# Side-chain variation in a minibinder against a pyridoxamine 5'-phosphate oxidase N-terminal domain-containing protein

The target is a pyridoxamine 5'-phosphate oxidase N-terminal domain-containing protein, possibly represented here by a single domain. Its site combines loops, strands and helices, presenting both nonpolar side chains and exposed backbone groups.

Target sequence: MVMTDEMMKAVENDLVFFATSTADGVPNVVPIGFAKPIDSEHILIVDNYMHKTHENLEKNPEAALVVKDAKKCPYQFKGKVEIFESGKIFDDAVEWVTNVMSKQPKAAMLMTVEKIYSVQPGPDAGKQVD

Starting binder, 79 residues: GEEIYEVPVTMQNGEKAIVVIIARDGKIVEMMVDRGDRIDYAASPEGDDEVNNQLIMYYLRQIKPEDRKEVIEIVTKNQ

The binder engages mainly through its first helix, which runs from the target loop around Tyr49, past Pro31 and Phe34, towards Trp96. Its second helix rests against target Val100 and Met101. All structures and effects described here are computational predictions, not measurements. Each step mutates the current lead, the best design so far, and is judged against it.

## Step 1: Gln62→Asp

With Gln62→Asp, predicted affinity decreases. Gln62, on the first helix, only grazes target Asn13, and the variant cannot be placed reliably. So marginal a contact does not readily explain the loss.

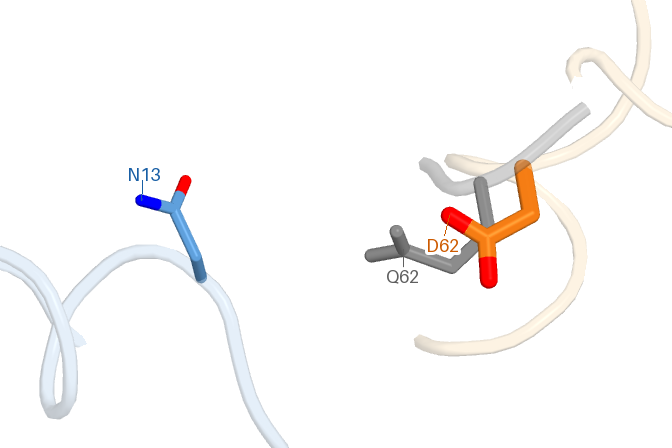
Gln62→Asp near target Asn13, with the old side chain in gray, the new one in orange and the target in blue. Throughout, dashed lines are the polar contacts of just the one model drawn; the description keeps to bonds found in a majority of the models.

## Step 2: Glu50→Asp

The modelled interface deteriorates sharply with Glu50→Asp. On the first helix, Glu50 lies against target Val30, Tyr49 and Met50 and hydrogen-bonds to Thr53 and the His51 backbone. The variant has no dependable pose. Aspartate keeps the charge but is one methylene shorter, which suggests that reach matters here.

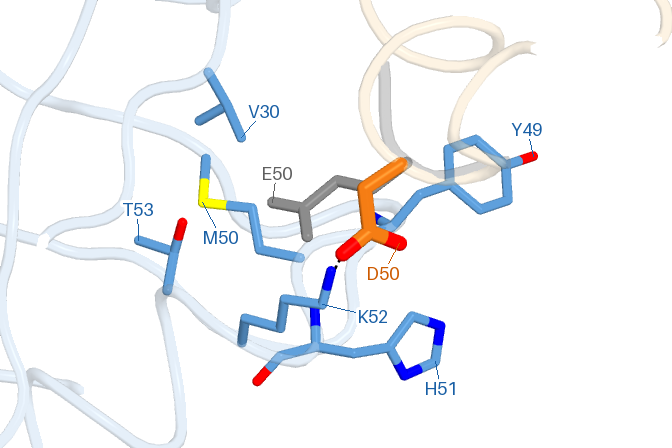
Glu50→Asp beside target Val30 and the stretch from Tyr49 to Thr53.

## Step 3: Met57→Gly/Tyr58→Met/Arg61→Asn

Met57→Gly/Tyr58→Met/Arg61→Asn greatly decreases predicted affinity. In the current lead, Met57 contacts target Phe34, Asn48, Tyr49 and Met101, while Tyr58 covers target Asp14 and Leu15 and bonds to the latter's backbone. Arg61 hydrogen-bonds to the target backbone at Glu12 and Gly33 and leans on Phe34, Trp96 and Val100. No reliable complex emerges for the variant. Smaller side chains probably forfeit much of this contact, and glycine may loosen the first helix, but the effects cannot be separated.

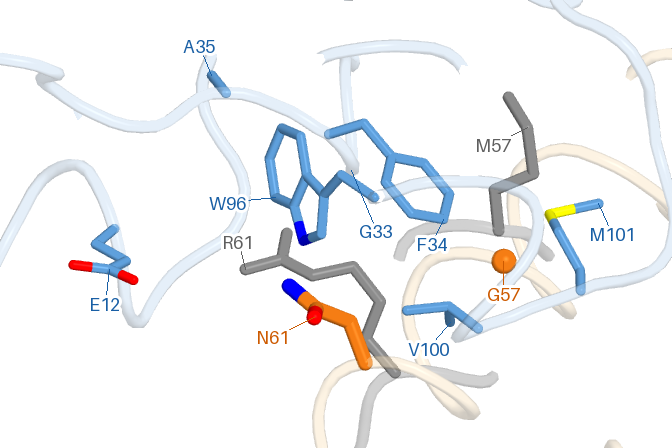
Arg61→Asn and Met57→Gly, with target residues including Glu12, Phe34, Trp96 and Met101.

## Step 4: Val51→Asn/Leu60→Met/Arg61→Gln

Under Val51→Asn/Leu60→Met/Arg61→Gln, the modelled interface deteriorates severely. Val51 rests on target Pro31 and Leu60 just reaches target Val100, whereas the variant's placement is uncertain. A polar amide may suit the proline ring poorly, and glutamine lacks the length and charge that arginine brings to backbone carbonyls, though no single mutation can be blamed.

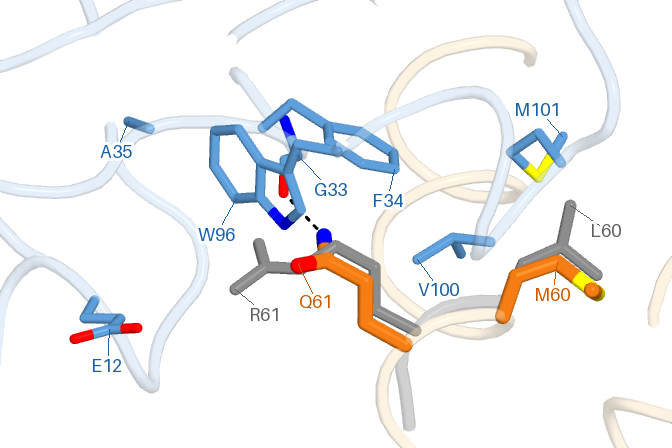
Arg61→Gln and Leu60→Met, with target residues including Glu12, Gly33, Trp96 and Val100.

## Step 5: Gln62→Tyr

Predicted affinity decreases with Gln62→Tyr. An aromatic ring replaces the amide that brushes target Asn13, and no trustworthy pose results. Both a small acid and a large aromatic thus fare worse than glutamine, for reasons the contacts leave open.

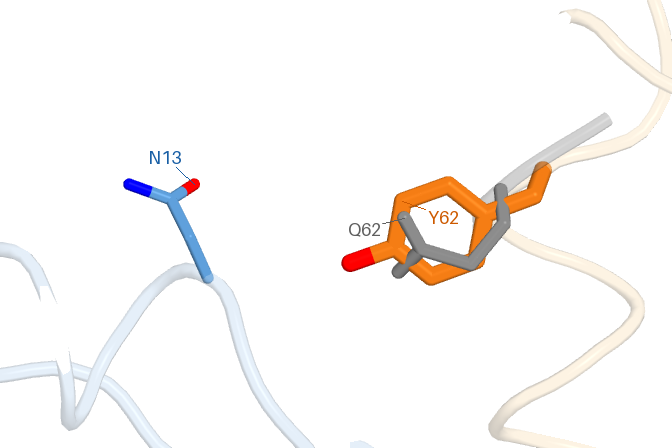
Gln62→Tyr near target Asn13.

## Step 6: Gln54→Met/Gln62→Ile/Val75→Ala

Gln54→Met/Gln62→Ile/Val75→Ala brings a large decrease in predicted affinity. Gln54, on the first helix, sits against target Pro31 and Ile32 and hydrogen-bonds to the backbone of Gly33 and Asn48. Binder Gln62 and Val75 merely skim target Asn13 and Ser102, respectively. The variant's position is unresolved. Methionine's inability to replace those hydrogen bonds is a plausible cause, but the other mutations may contribute.

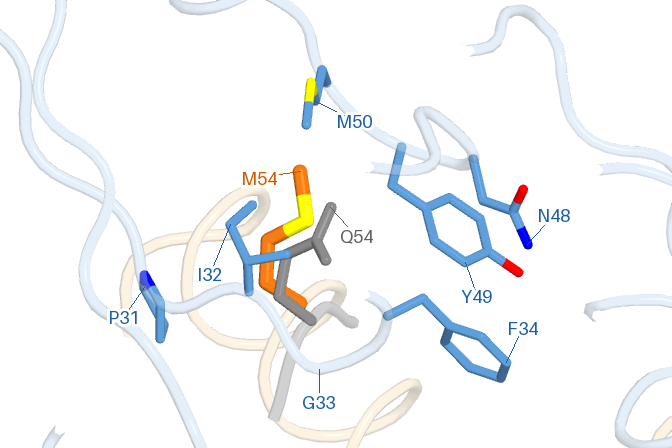
Gln54→Met among target Pro31 to Phe34 and Asn48 to Met50.

## Step 7: Met57→Asp/Leu60→Ile/Ile72→Val

With Met57→Asp/Leu60→Ile/Ile72→Val, the modelled interface improves, and this variant becomes the current lead. Asp57 retains contact with target Phe34 and Tyr49, adding hydrogen bonds to Asn48 and Tyr49 and a salt bridge to Lys103. Ile60 now meets target Met101, and position 72, on the second helix, shifts from target Val100 and Met101 to Met101 and Ser102.

Elsewhere, binder Gln54 gains contact with target Tyr49 but loses its bond to Asn48, and binder Arg61 leaves target Val100. The polar partners of Asp57 may explain the gain, although its contribution is not isolated.

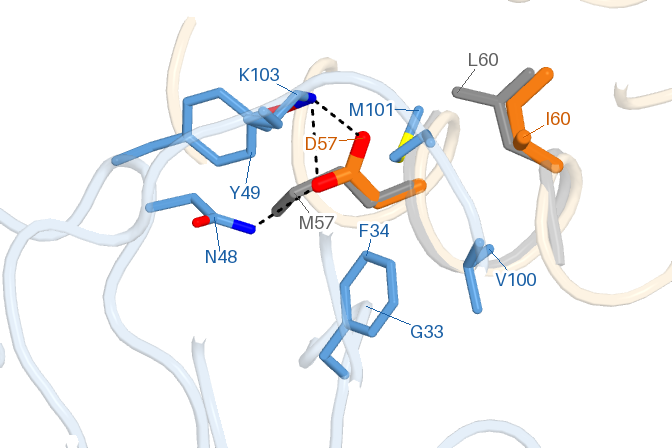
Met57→Asp and Leu60→Ile, with target residues including Asn48, Tyr49, Met101 and Lys103.

## Step 8: Glu50→Gln

Glu50→Gln leaves predicted affinity about the same and is not carried forward. Glutamine keeps contact with target Tyr49 but gives up Met50 and the His51 backbone bond, while binder Asp57 gains contact with target Met101. Taken with step 2, this suggests that length matters more than charge at binder position 50.

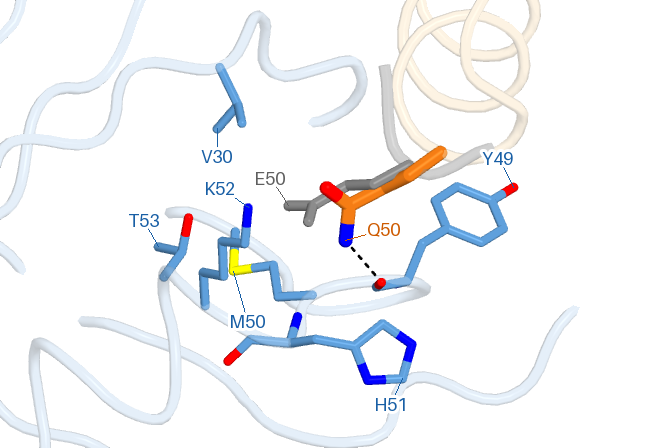
Glu50→Gln beside target Val30 and Tyr49 to Thr53.

## Step 9: Gln54→Phe/Gln62→Thr/Val72→His

The modelled interface deteriorates markedly with Gln54→Phe/Gln62→Thr/Val72→His, and no binding mode is assigned with confidence. Phenylalanine cannot reproduce glutamine's bond to the target Gly33 backbone and may crowd Pro31, Ile32 and Tyr49. Histidine may fit less well than valine against target Met101 and Ser102, and threonine is a weaker helix former than glutamine. Any of these could contribute.

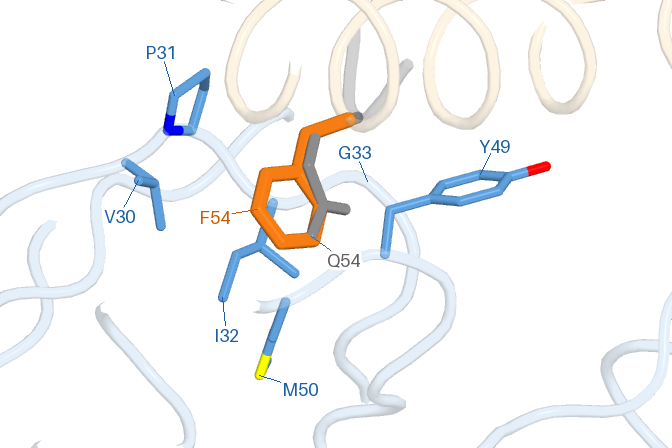
Gln54→Phe among target Val30 to Gly33, Tyr49 and Met50.

## Step 10: Glu50→Arg/Asn53→Leu/Arg61→Asn

After Glu50→Arg/Asn53→Leu/Arg61→Asn, predicted affinity decreases steeply. The mutations reverse the charge beside the target His51 backbone, replace a small amide on target Tyr49, and shorten the side chain that bridges target Glu12 and Gly33. The new contacts cannot be established, but the result resembles both earlier combinations that remove Arg61.

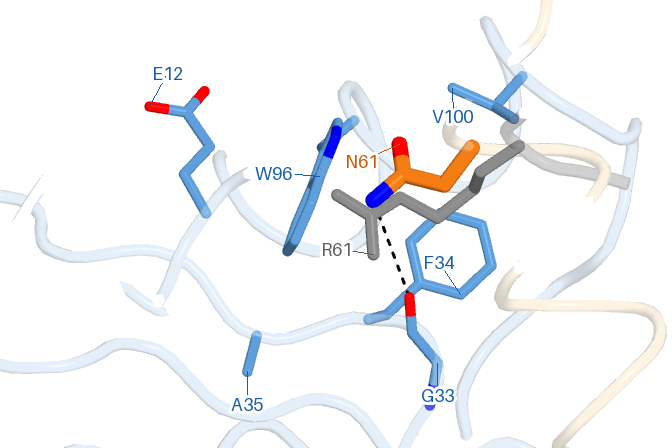
Arg61→Asn, with target Glu12, Gly33 to Ala35, Trp96 and Val100.

## Step 11: Gln54→Glu

Predicted affinity increases with Gln54→Glu, which joins the current lead. Nearly identical in shape to glutamine, glutamate keeps the contacts with target Pro31, Ile32 and Tyr49 and the Gly33 backbone bond. Binder Asp57 loses its hydrogen bond to target Asn48. The contacts alone do not explain the gain, though a carboxylate may accept a stronger hydrogen bond from the backbone.

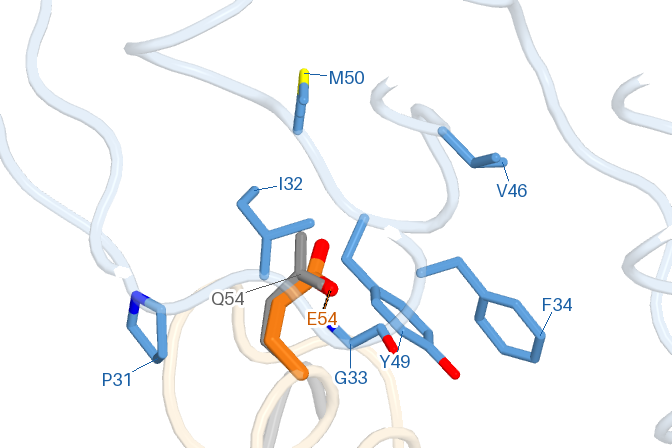
Gln54→Glu, with target residues including Pro31, Ile32, Gly33 and Tyr49.

## Step 12: Asp48→Asn/Glu50→Asp/Ile60→Lys

Asp48→Asn/Glu50→Asp/Ile60→Lys makes the modelled interface deteriorate greatly. In the current lead, Glu50 contacts target Val30 and Tyr49 to His51, bonding to Thr53 and the backbone of His51 and Lys52. Aspartate manages only contact with target Tyr49 and a hydrogen bond to His51.

Binder loop position 48 loses its faint contact with the target, and Lys60 still meets target Met101. Binder Val72 leaves that methionine, while Tyr58 gains a bond to target Asp14. Given step 2, shortening Glu50 is probably a major cause.

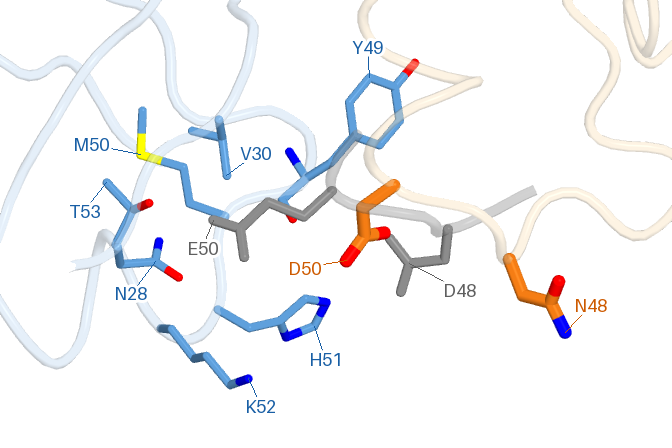
Glu50→Asp and Asp48→Asn beside target Asn28, Val30 and Tyr49 to Thr53.

## Step 13: Asn53→Gln/Glu54→Gln/Asp57→Glu

With Asn53→Gln/Glu54→Gln/Asp57→Glu, predicted affinity is essentially unchanged, so the current lead stands. Gln53 stays on target Tyr49, and Gln54 bonds to the target backbone at Pro31 instead of Gly33. Glu57 packs more broadly and bonds to target Asn48, but lacks the Tyr49 hydrogen bond and Lys103 salt bridge. Binder Glu50 gains a bond to target Asn28, while Ile60 leaves target Met101. Gains and losses may cancel.

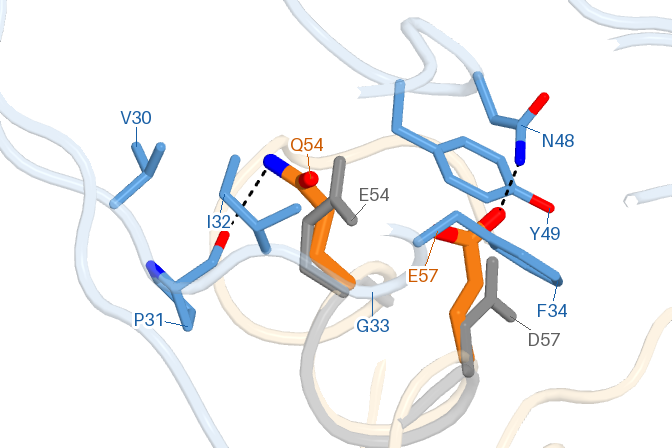
Asp57→Glu and Glu54→Gln, with target Val30 to Phe34, Asn48 and Tyr49.

## Step 14: Arg68→Glu

Arg68→Glu decreases predicted affinity. From the second helix, arginine lies against target Val100 and hydrogen-bonds to its backbone, whereas glutamate scarcely reaches Asn99 and Val100. Binder Val72 also loses target Met101, although Tyr58 gains a bond to target Asp14. A long hydrogen-bond donor probably suits this end of the target helix better than an acid.

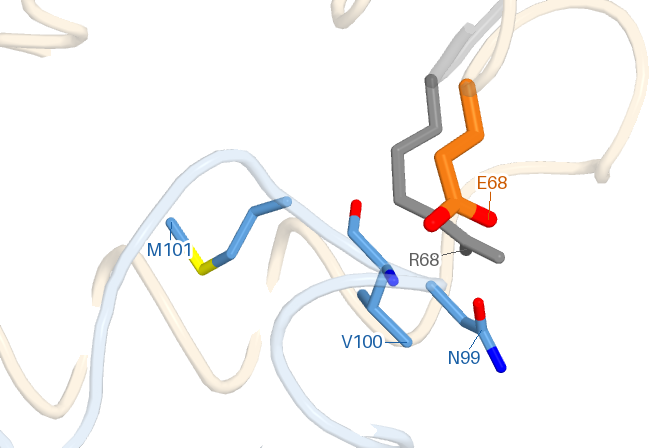
Arg68→Glu beside target Asn99, Val100 and Met101.

## Step 15: Asn53→Phe

The modelled interface deteriorates with Asn53→Phe. Both side chains rest against target Tyr49 from the first helix, so the contacts offer no clear explanation. Placing a second aromatic ring beside a tyrosine does not guarantee a benefit.

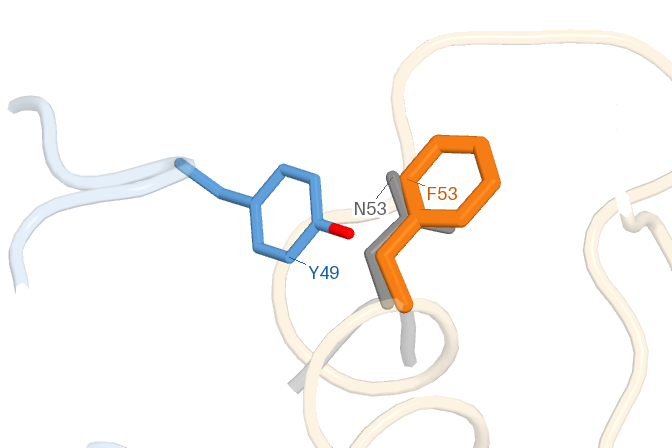
Asn53→Phe beside target Tyr49.

## Step 16: Arg61→Met

With Arg61→Met, predicted affinity decreases. Methionine keeps contact with target Phe34 but loses Trp96 and the backbone bonds to Glu12 and Gly33. Binder Arg68 and Val72 lose their packing against target Val100 and Met101, respectively, while Tyr58 gains a bond to target Asp14. This single mutation suggests that a long nonpolar chain cannot substitute for the guanidinium group.

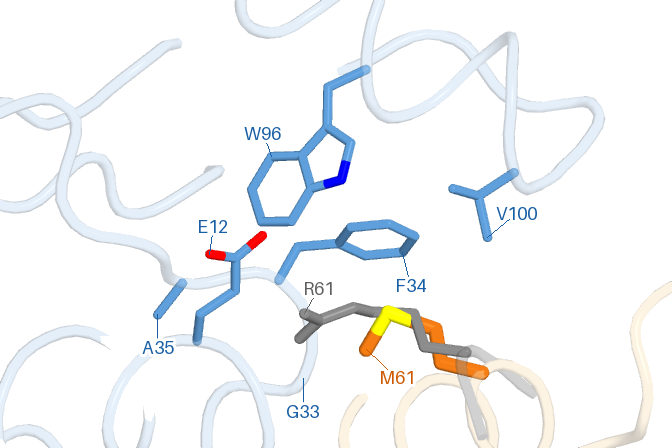
Arg61→Met, with target Glu12, Gly33 to Ala35, Trp96 and Val100.

## Step 17: Asp49→Leu

Asp49→Leu makes little difference to the modelled interface and is not retained. Aspartate, early in the first helix, only brushes target Tyr49, and leucine has no persistent target contact. Binder Tyr58 again gains a bond to target Asp14, which by itself seems a poor guide to outcome.

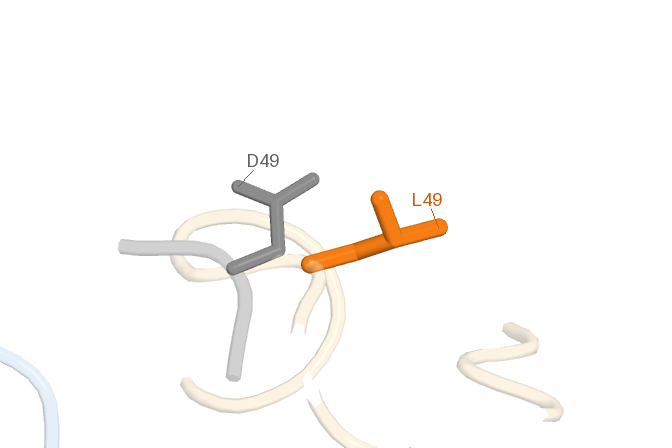
Asp49→Leu, with no target residue close enough to be drawn.

## Step 18: Glu30→Leu

Predicted affinity increases with Glu30→Leu, and the mutation is kept. Neither residue, on the binder's third strand, makes lasting contact with the target, although binder Tyr58 regains its bond to the target Leu15 backbone. The effect is presumably indirect, perhaps acting through the binder's own fold.

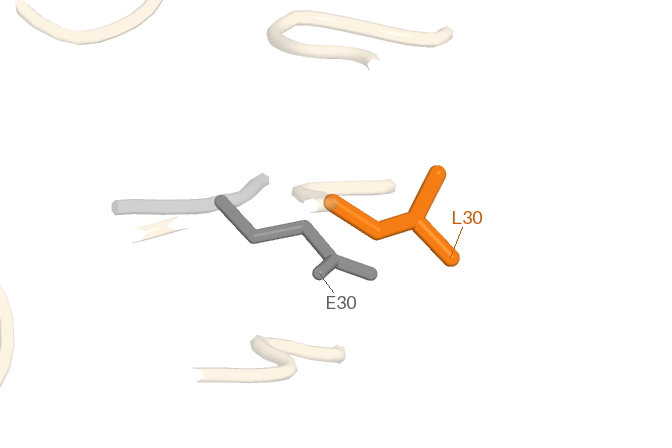
Glu30→Leu, with no target residue near enough to appear.

## The design carrying Glu30→Leu/Gln54→Glu/Met57→Asp/Leu60→Ile/Ile72→Val

The best design in the series combines steps 7, 11 and 18. Its interface is modelled with confidence, and its predicted affinity is far above that of the start.

Final sequence: GEEIYEVPVTMQNGEKAIVVIIARDGKIVLMMVDRGDRIDYAASPEGDDEVNNELIDYYIRQIKPEDRKEVVEIVTKNQ

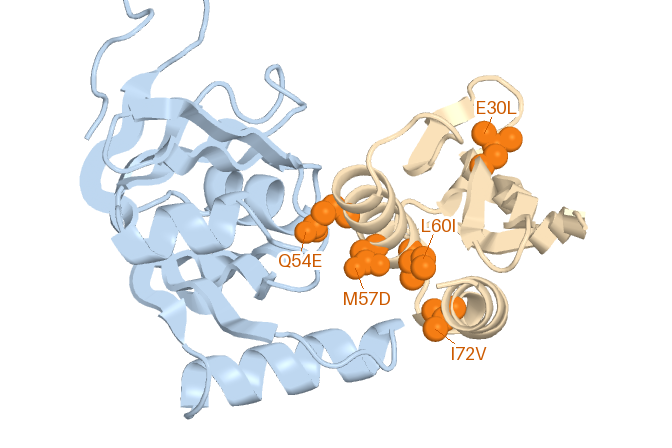
The whole final complex, with the target in pale blue, the binder in pale orange and side chains that differ from the start as orange spheres.

For this target, the predictions favor a helix that offers polar groups to exposed backbone: glutamate at binder position 54 for target Gly33, and arginine at 61 for target Glu12 and Gly33. Position 50 appears to need the length of glutamate or glutamine, although its only contact in the final model is target Tyr49. Binder Val51, Leu55 and Tyr58 supply nonpolar surface against target Pro31 and Leu15, but none is varied alone.

Binder Asp57, Ile60 and Val72 are favored as a set, with the acid bonding to target Tyr49 and the branched side chains meeting Met101; the salt bridge to target Lys103 is absent from the final model. Binder Arg68 is preferred to glutamate beside target Val100, as is Leu30 away from the interface. On the binder, the predictions argue against aspartate at 50, phenylalanine at 53, removal of Arg61, and aspartate or tyrosine at 62. Nonpolar residues at 54 also look unfavorable, although that evidence comes only from combined mutations.